# Varying a Minibinder Against Phosphoserine Phosphatase

The target is phosphoserine phosphatase from Plagiorchiida.

Target sequence: MVRRNLICRLQRNNIHVCLVSGGLLPIVHTVAEALNVSMENVYANKLIFAEDGSYVDFDHDVPTCHSDGKARVVADLMHRFGTDIVMIGDGMTDCSACPPARFFVGFGGNVERPAVRAATEYFYTQMDDIADLFEHVGLLKT

Starting binder sequence: GEEIEEFLEKFIELILKLLRLIIKGGSKEEFEELIEEFTKVLKEFFERFDDLSNDIIIKIISIIDNFESYMGAPRGEDPDDVEEDLREFR

A model of the two together, with the target as the first chain:
Amino acid sequence: MVRRNLICRLQRNNIHVCLVSGGLLPIVHTVAEALNVSMENVYANKLIFAEDGSYVDFDHDVPTCHSDGKARVVADLMHRFGTDIVMIGDGMTDCSACPPARFFVGFGGNVERPAVRAATEYFYTQMDDIADLFEHVGLLKT
Amino acid sequence: GEEIEEFLEKFIELILKLLRLIIKGGSKEEFEELIEEFTKVLKEFFERFDDLSNDIIIKIISIIDNFESYMGAPRGEDPDDVEEDLREFR
Repeated sequence: MVRRNLICRLQRNNIHVCLVSGGLLPIVHTVAEALNVSMENVYANKLIFAEDGSYVDFDHDVPTCHSDGKARVVADLMHRFGTDIVMIGDGMTDCSACPPARFFVGFGGNVERPAVRAATEYFYTQMDDIADLFEHVGLLKT
Repeated sequence: GEEIEEFLEKFIELILKLLRLIIKGGSKEEFEELIEEFTKVLKEFFERFDDLSNDIIIKIISIIDNFESYMGAPRGEDPDDVEEDLREFR
């Protein structure tokens, strides 16, 4: 069966899709595998343990460990791909990645945060509306 | 349907367990066991439902991302407050 979700449609249109998350890498990687997103396009956190196995902290060398980390990832992606980046998200850390992201598209279908709604002209509660936006601007063919 | 709702309940339960381990400072073995269970549940779900709607995919990604601030937060966060936030996603 051909997948028809937005992620698969973007990939079929030769648009790079990246997962940028403060979540733990093994968990985010499992989602990435299901979405056919390669590990080089996944940014996620790692835990650090002491020699005796006790938990120490998150790995602070990973950008997503920091509150401005998603903006730092977007800057890296712009350099890697030589193109502008669109950030899609529902939180303020997603919103504050723009700039350097060219656009922030806010999604309120799961949780609607008033600060996020106020921060963008592109705010939607249905993923089909985001797909329609991308069709209108030529990222997806009809 | 009912199978997707059962998955989301299990998924949220695993997120809460992971958050509690971070807050109290669990061992590497405890984290590895929980993460392995988490990835197994996710893999089984994706294998069973290979044509998921946008809404479900985004909900899974959002849940993982929205509660990660608590994974890096200073100690003292109340897990019950986090559980209330997670239930709003259902």

All structures and binding outcomes described here were predicted by computation, and none was measured.

## 1. K28→Q/M71→R

The first variant, K28→Q/M71→R, was predicted to bind more tightly than the starting design. In binder helix 2, Q28 kept the lysine's packing against target F49 and G53 and its backbone hydrogen bond to G53. In a binder loop, M71 had rested on target F58, whereas R71 lay against target C65 and H66 and hydrogen-bonded to the C65 backbone.

Binder E68 also gained a salt bridge to target K70 and a hydrogen bond to T93, while binder N66 lost its bond to target R113. The new polar contacts may explain the gain, although neither change was tested alone. Both were carried forward, making this variant the incumbent, or best design so far.

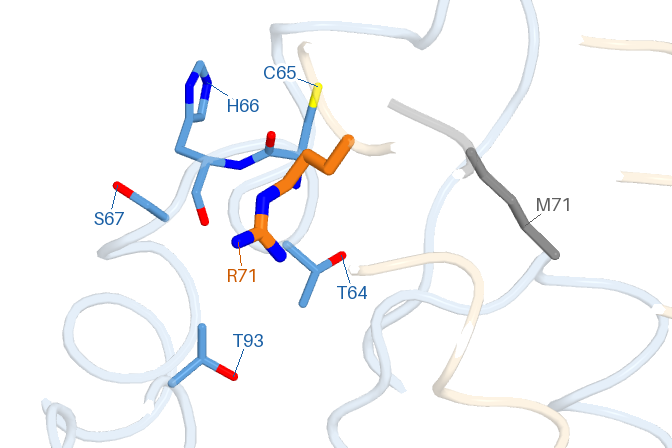
M71→R near target T64, C65, H66, S67 and T93, with the old binder laid onto the new pose, the old side chain gray, the new one orange and target residues blue. The close-ups each come from a single predicted structure, whose polar contacts are dashed; the description keeps to bonds found in a majority of the models.

## 2. E68→W

Set against the incumbent, E68→W gave an equivalent binding prediction. The loop glutamate's bonds to target K70 and T93 gave way to tryptophan packing on target G22 and F58, and binder N66 regained its bond to target R113. These gains may have offset the lost polar contacts. The incumbent stayed.

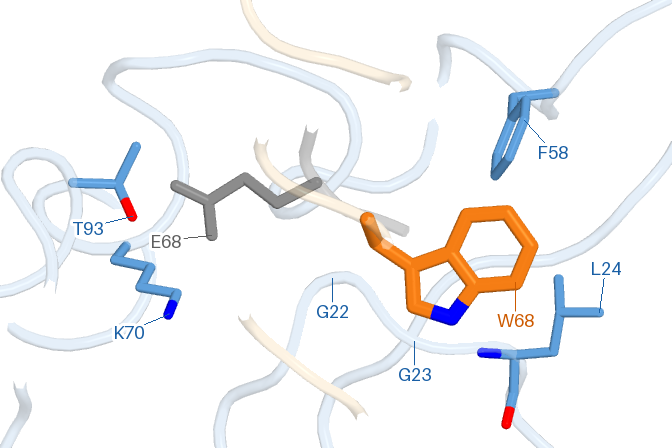
E68→W among target G22, G23, L24, F58, K70 and T93.

## 3. F46→M/E68→L

Predicted binding after F46→M/E68→L was on par with that of the incumbent. In binder helix 2, methionine covered target V31 and A34 as phenylalanine had, suggesting that this nonpolar patch does not require a ring. Binder L68 gave up the bonds to target K70 and T93 and only grazed G22, G23, I27 and F58, so the glutamate again appeared dispensable. Neither change was kept.

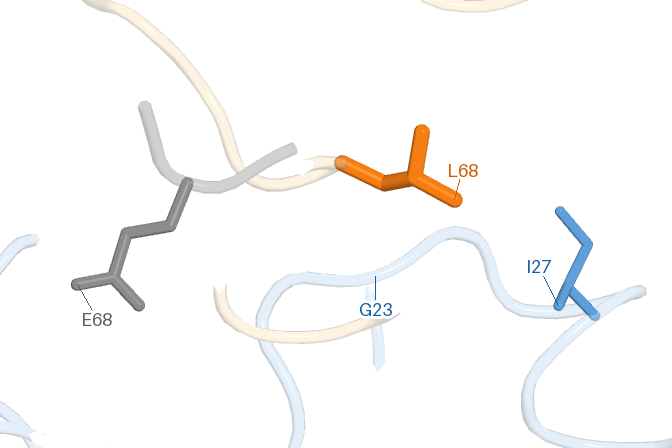
E68→L near target G23 and I27, with the old binder laid onto the new pose.

## 4. K59→A

With K59→A, the binder was predicted to hold the target far more loosely than the incumbent did. The lysine in binder helix 3 had packed against target N110, which alanine scarcely reached. Lost side-chain length or positive charge may be responsible, although the penalty was large for so small a shift in contacts. K59 was retained.

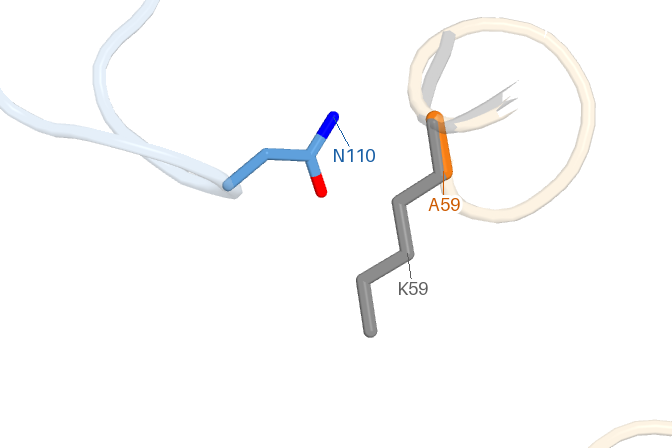
K59→A beside target N110.

## 5. D50→Q

Relative to the incumbent, D50→Q made little difference to predicted binding. Binder loop residue D50 had touched target M1 and hydrogen-bonded through its backbone to R3, while glutamine merely brushed R3. These contacts at the target's amino terminus apparently contributed little, and the incumbent stood.

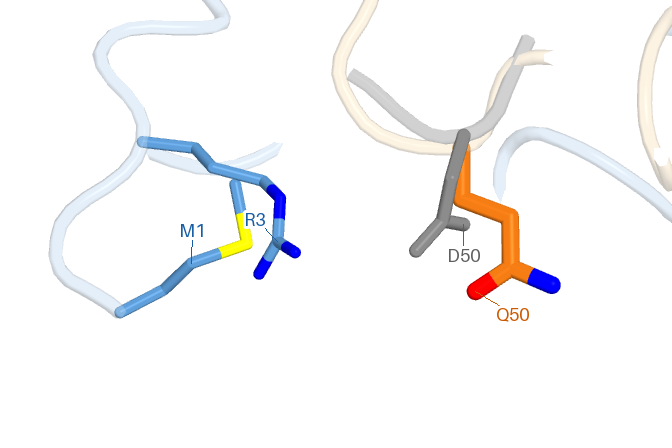
D50→Q near target M1 and R3.

## 6. Q28→R/D55→E

Computed binding after Q28→R/D55→E matched that of the incumbent. Binder R28 no longer packed on target G53, but kept the backbone bond to it and the contact with F49. That bond had now survived with lysine, glutamine and arginine, as suits a main-chain interaction. In binder helix 3, both D55 and E55 only skimmed target N110, Q126 and M127. The pair was set aside.

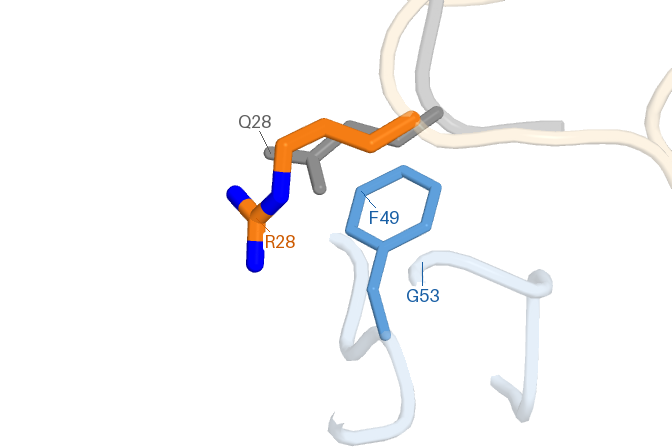
Q28→R beside target F49 and G53.

## 7. N54→D

The next variant, N54→D, was predicted to be a far tighter binder than the incumbent. Like asparagine, the aspartate in binder helix 3 packed against target N5, L6 and M127 and hydrogen-bonded to the L6 backbone. It also brought a negative charge close to target D128, which would ordinarily be unfavorable.

Elsewhere, binder D55 settled against target M127, and binder I64 against target V28 and V31. A carboxylate can accept a strong hydrogen bond from a backbone amide and may have seated the helix better, but the contacts do not fully explain so large a gain. This variant became the incumbent.

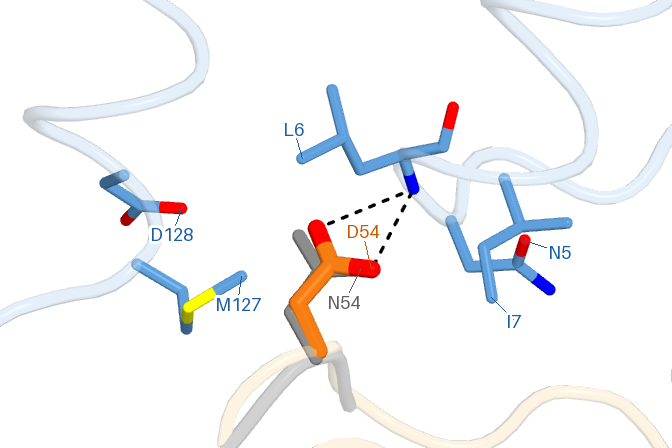
N54→D among target N5, L6, I7, M127 and D128.

## 8. I22→M/I58→M

Compared with the new incumbent, I22→M/I58→M came out about even in predicted binding. M22 in binder helix 1 preserved the packing on target Y55 and F58. M58 in helix 3 preserved that on target F107 and M127 and added a backbone hydrogen bond to N110, while binder I64 lost its contacts with target V28 and V31. Both sites seemed to accept another hydrophobic residue of similar size, but the isoleucines were kept.

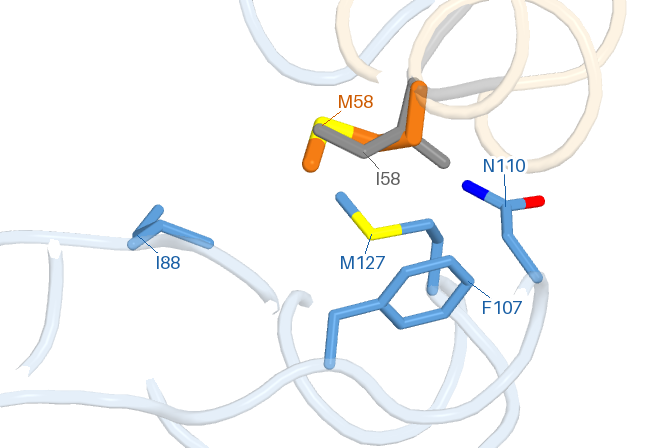
I58→M among target I88, F107, N110 and M127.

## 9. F46→V/S62→H

Predicted binding after F46→V/S62→H was far worse than that of the incumbent. Binder V46 still touched target A34 but no longer reached V31, and along the same helix T39 and L42 lost contact with target T30 and V31, respectively. In binder helix 3, H62 kept the serine's hydrogen bond to target D90 and added packing against N110 and V111.

Valine may have been too short where methionine had sufficed, or histidine too bulky beside the target's loops. The paired changes left the cause unresolved, and both were discarded.

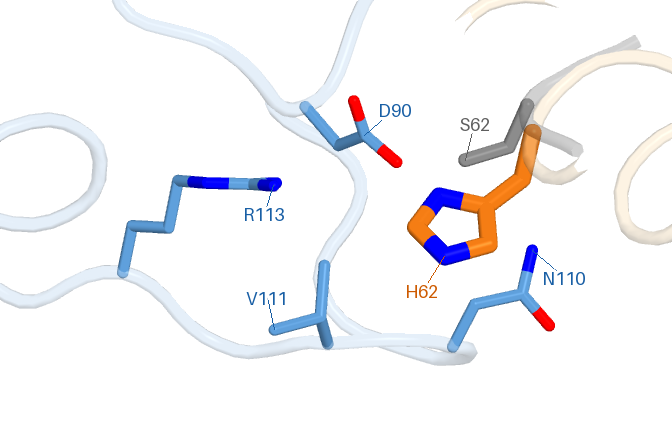
S62→H near target D90, N110, V111 and R113.

## 10. K59→E

The variant carrying K59→E was predicted to bind more loosely than the incumbent. Glutamate still packed against target N110, but binder I64 lost target V28 and V31, and binder G72 lost its backbone bond to target Y55. New bonds from binder R71 to the backbone of target T64 and H66 did not compensate. Together with the alanine result, this suggested that touching N110 is insufficient and that lysine's length or charge matters. K59 remained.

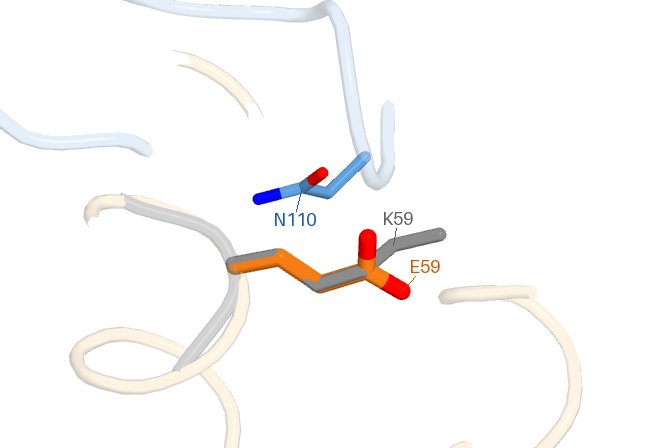
K59→E beside target N110.

## 11. D55→E

Compared with the incumbent, D55→E alone worsened predicted binding. Binder D55 now both packed on target M127 and hydrogen-bonded to its backbone, whereas the longer glutamate kept only the packing. Binder I64 again lost target V28 and V31.

The same change had been tolerated alongside Q28→R, before N54→D, when D55 made no such bond. Aspartate's shorter reach plausibly mattered only once that bond had formed. The change was rejected.

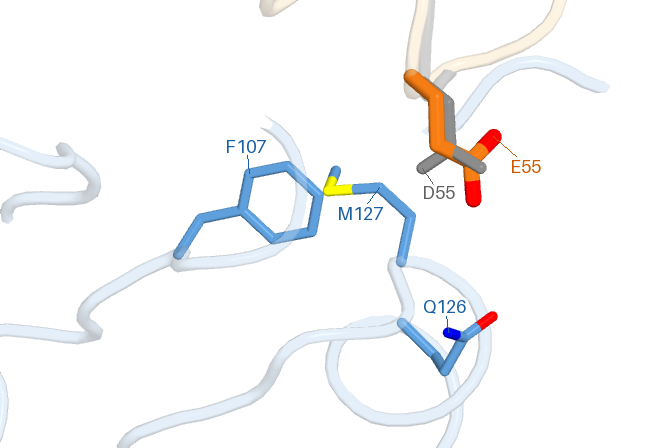
D55→E near target F107, Q126 and M127.

## 12. T39→I/E68→G

Modelled binding after T39→I/E68→G was level with that of the incumbent, although the pose shifted. In binder helix 2, threonine had touched target P26, I27 and T30, but isoleucine touched only P26. Binder G68 exchanged the glutamate's contacts with target T93 for a backbone hydrogen bond to G22.

Binder I64 lost target V28 and V31 here too, so that loss alone probably did not explain the setbacks in variants 10 and 11. The incumbent was unchanged.

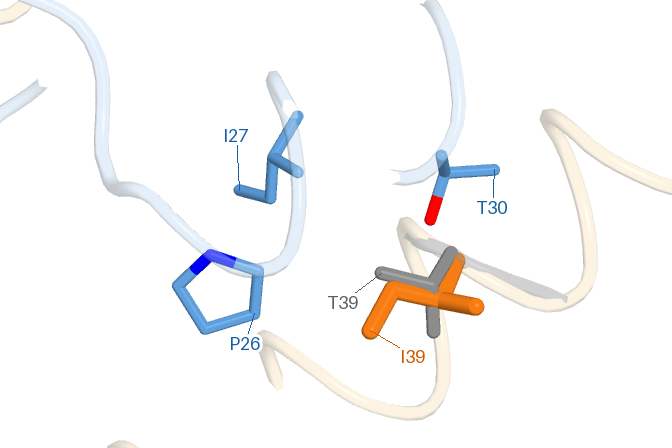
T39→I near target P26, I27 and T30.

## 13. G26→R

With G26→R, the binder was expected to attach more weakly than the incumbent. The loop glycine had formed a backbone hydrogen bond with target Y55; arginine lost it and made only glancing contact with target F49 and Y55. Binder I35, T39 and L42 also lost packing against target L24, I27 and V31, respectively. Glycine permits backbone angles that other residues disfavor, and may thereby have positioned both the loop and the following helix. G26 was retained.

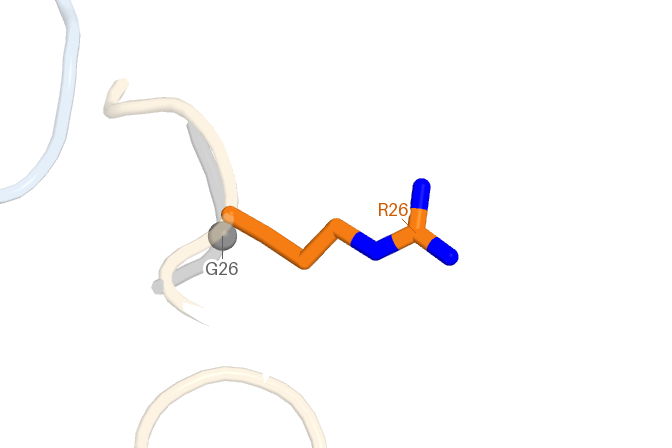
G26→R, with no target residue close enough to be drawn.

## 14. S27→P

Against the incumbent, S27→P yielded a comparable binding prediction. Serine in this binder loop had lightly touched target F49 and G53, and proline lightly touched only G53. The position appeared peripheral enough to tolerate a rigid residue, but the change was not adopted.

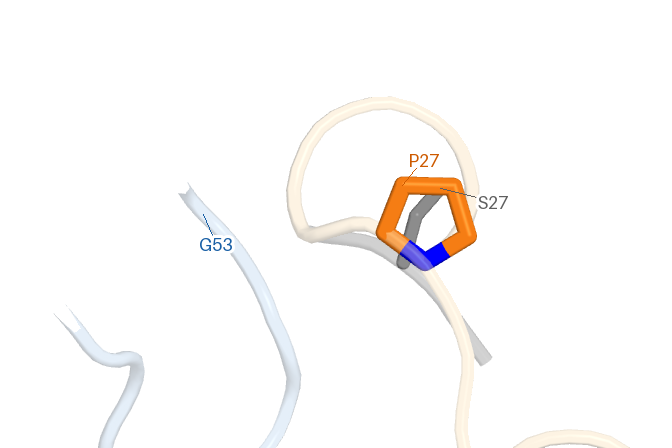
S27→P beside target G53.

## 15. G72→N

Predicted binding after G72→N was much the same as that of the incumbent. The loop glycine's backbone had hydrogen-bonded to target Y55 and D57, whereas asparagine made no persistent contact, and binder P74 also left target Y55. This stretch of loop apparently contributed less than the one around binder G26. The incumbent stayed.

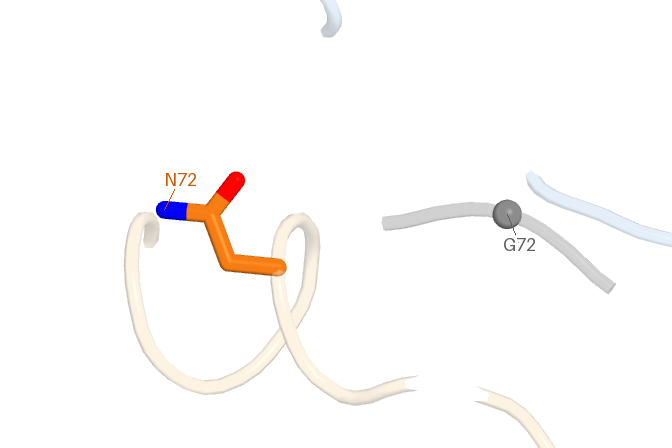
G72→N, with the old binder laid onto the new pose and no target residue close enough to be drawn.

## 16. I57→P

The variant with I57→P was predicted to be a far looser binder than the incumbent. Isoleucine in binder helix 3 had packed against target N5 and L35, and proline retained only L35. Binder T39, L42 and D50 also lost contacts with target T30, V31 and R3, respectively. Proline lacks the amide hydrogen needed for helical hydrogen bonding, so it may have distorted the helix as well as reducing the packing. The change was discarded.

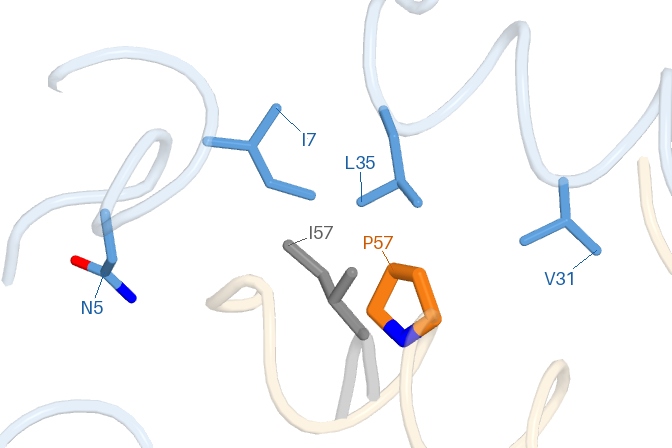
I57→P among target N5, I7, V31 and L35.

## The resulting design

The best design was variant 7, carrying K28→Q/N54→D/M71→R. It was predicted to bind far better than the starting design, with a confidently modelled interface.

Final binder sequence: GEEIEEFLEKFIELILKLLRLIIKGGSQEEFEELIEEFTKVLKEFFERFDDLSDDIIIKIISIIDNFESYRGAPRGEDPDDVEEDLREFR

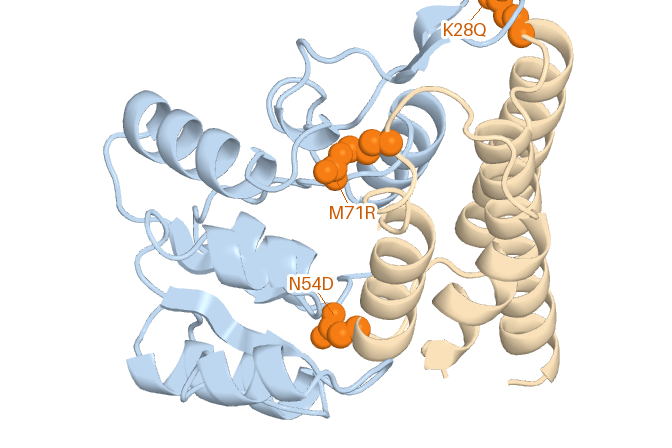
The final complex, with the target pale blue, the binder pale orange and the side chains that differ from the start shown as orange spheres.

## What the predictions favor

The clearest preferences lay in binder helix 3. The predictions favored aspartate at 54 beside the target L6 backbone, aspartate at 55 beside the target M127 backbone, isoleucine at 57 against target L35, and lysine at 59 against target N110. Binder S62 bonded to target D90, and binder D65, which was never varied, bonded to target S21, G22 and K70.

Hydrophobic side chains covered much of the remaining interface. Binder 22 and 31 met target Y55, binder 35, 38, 42 and 46 followed the target surface from L24 to A34, and binder 58 met target F107 and M127. Methionine was tolerated at 22, 46 and 58 in paired changes. Among the other binder positions, glycine was favored at 26 for its backbone bond to target Y55, and Q28 and R71 were favored as a pair, while 27, 50, 68 and 72 accepted the alternatives tried.

The predictions argued against arginine at binder 26, glutamate at 55 once D54 was present, proline at 57, alanine or glutamate at 59, and valine at 46 combined with histidine at 62.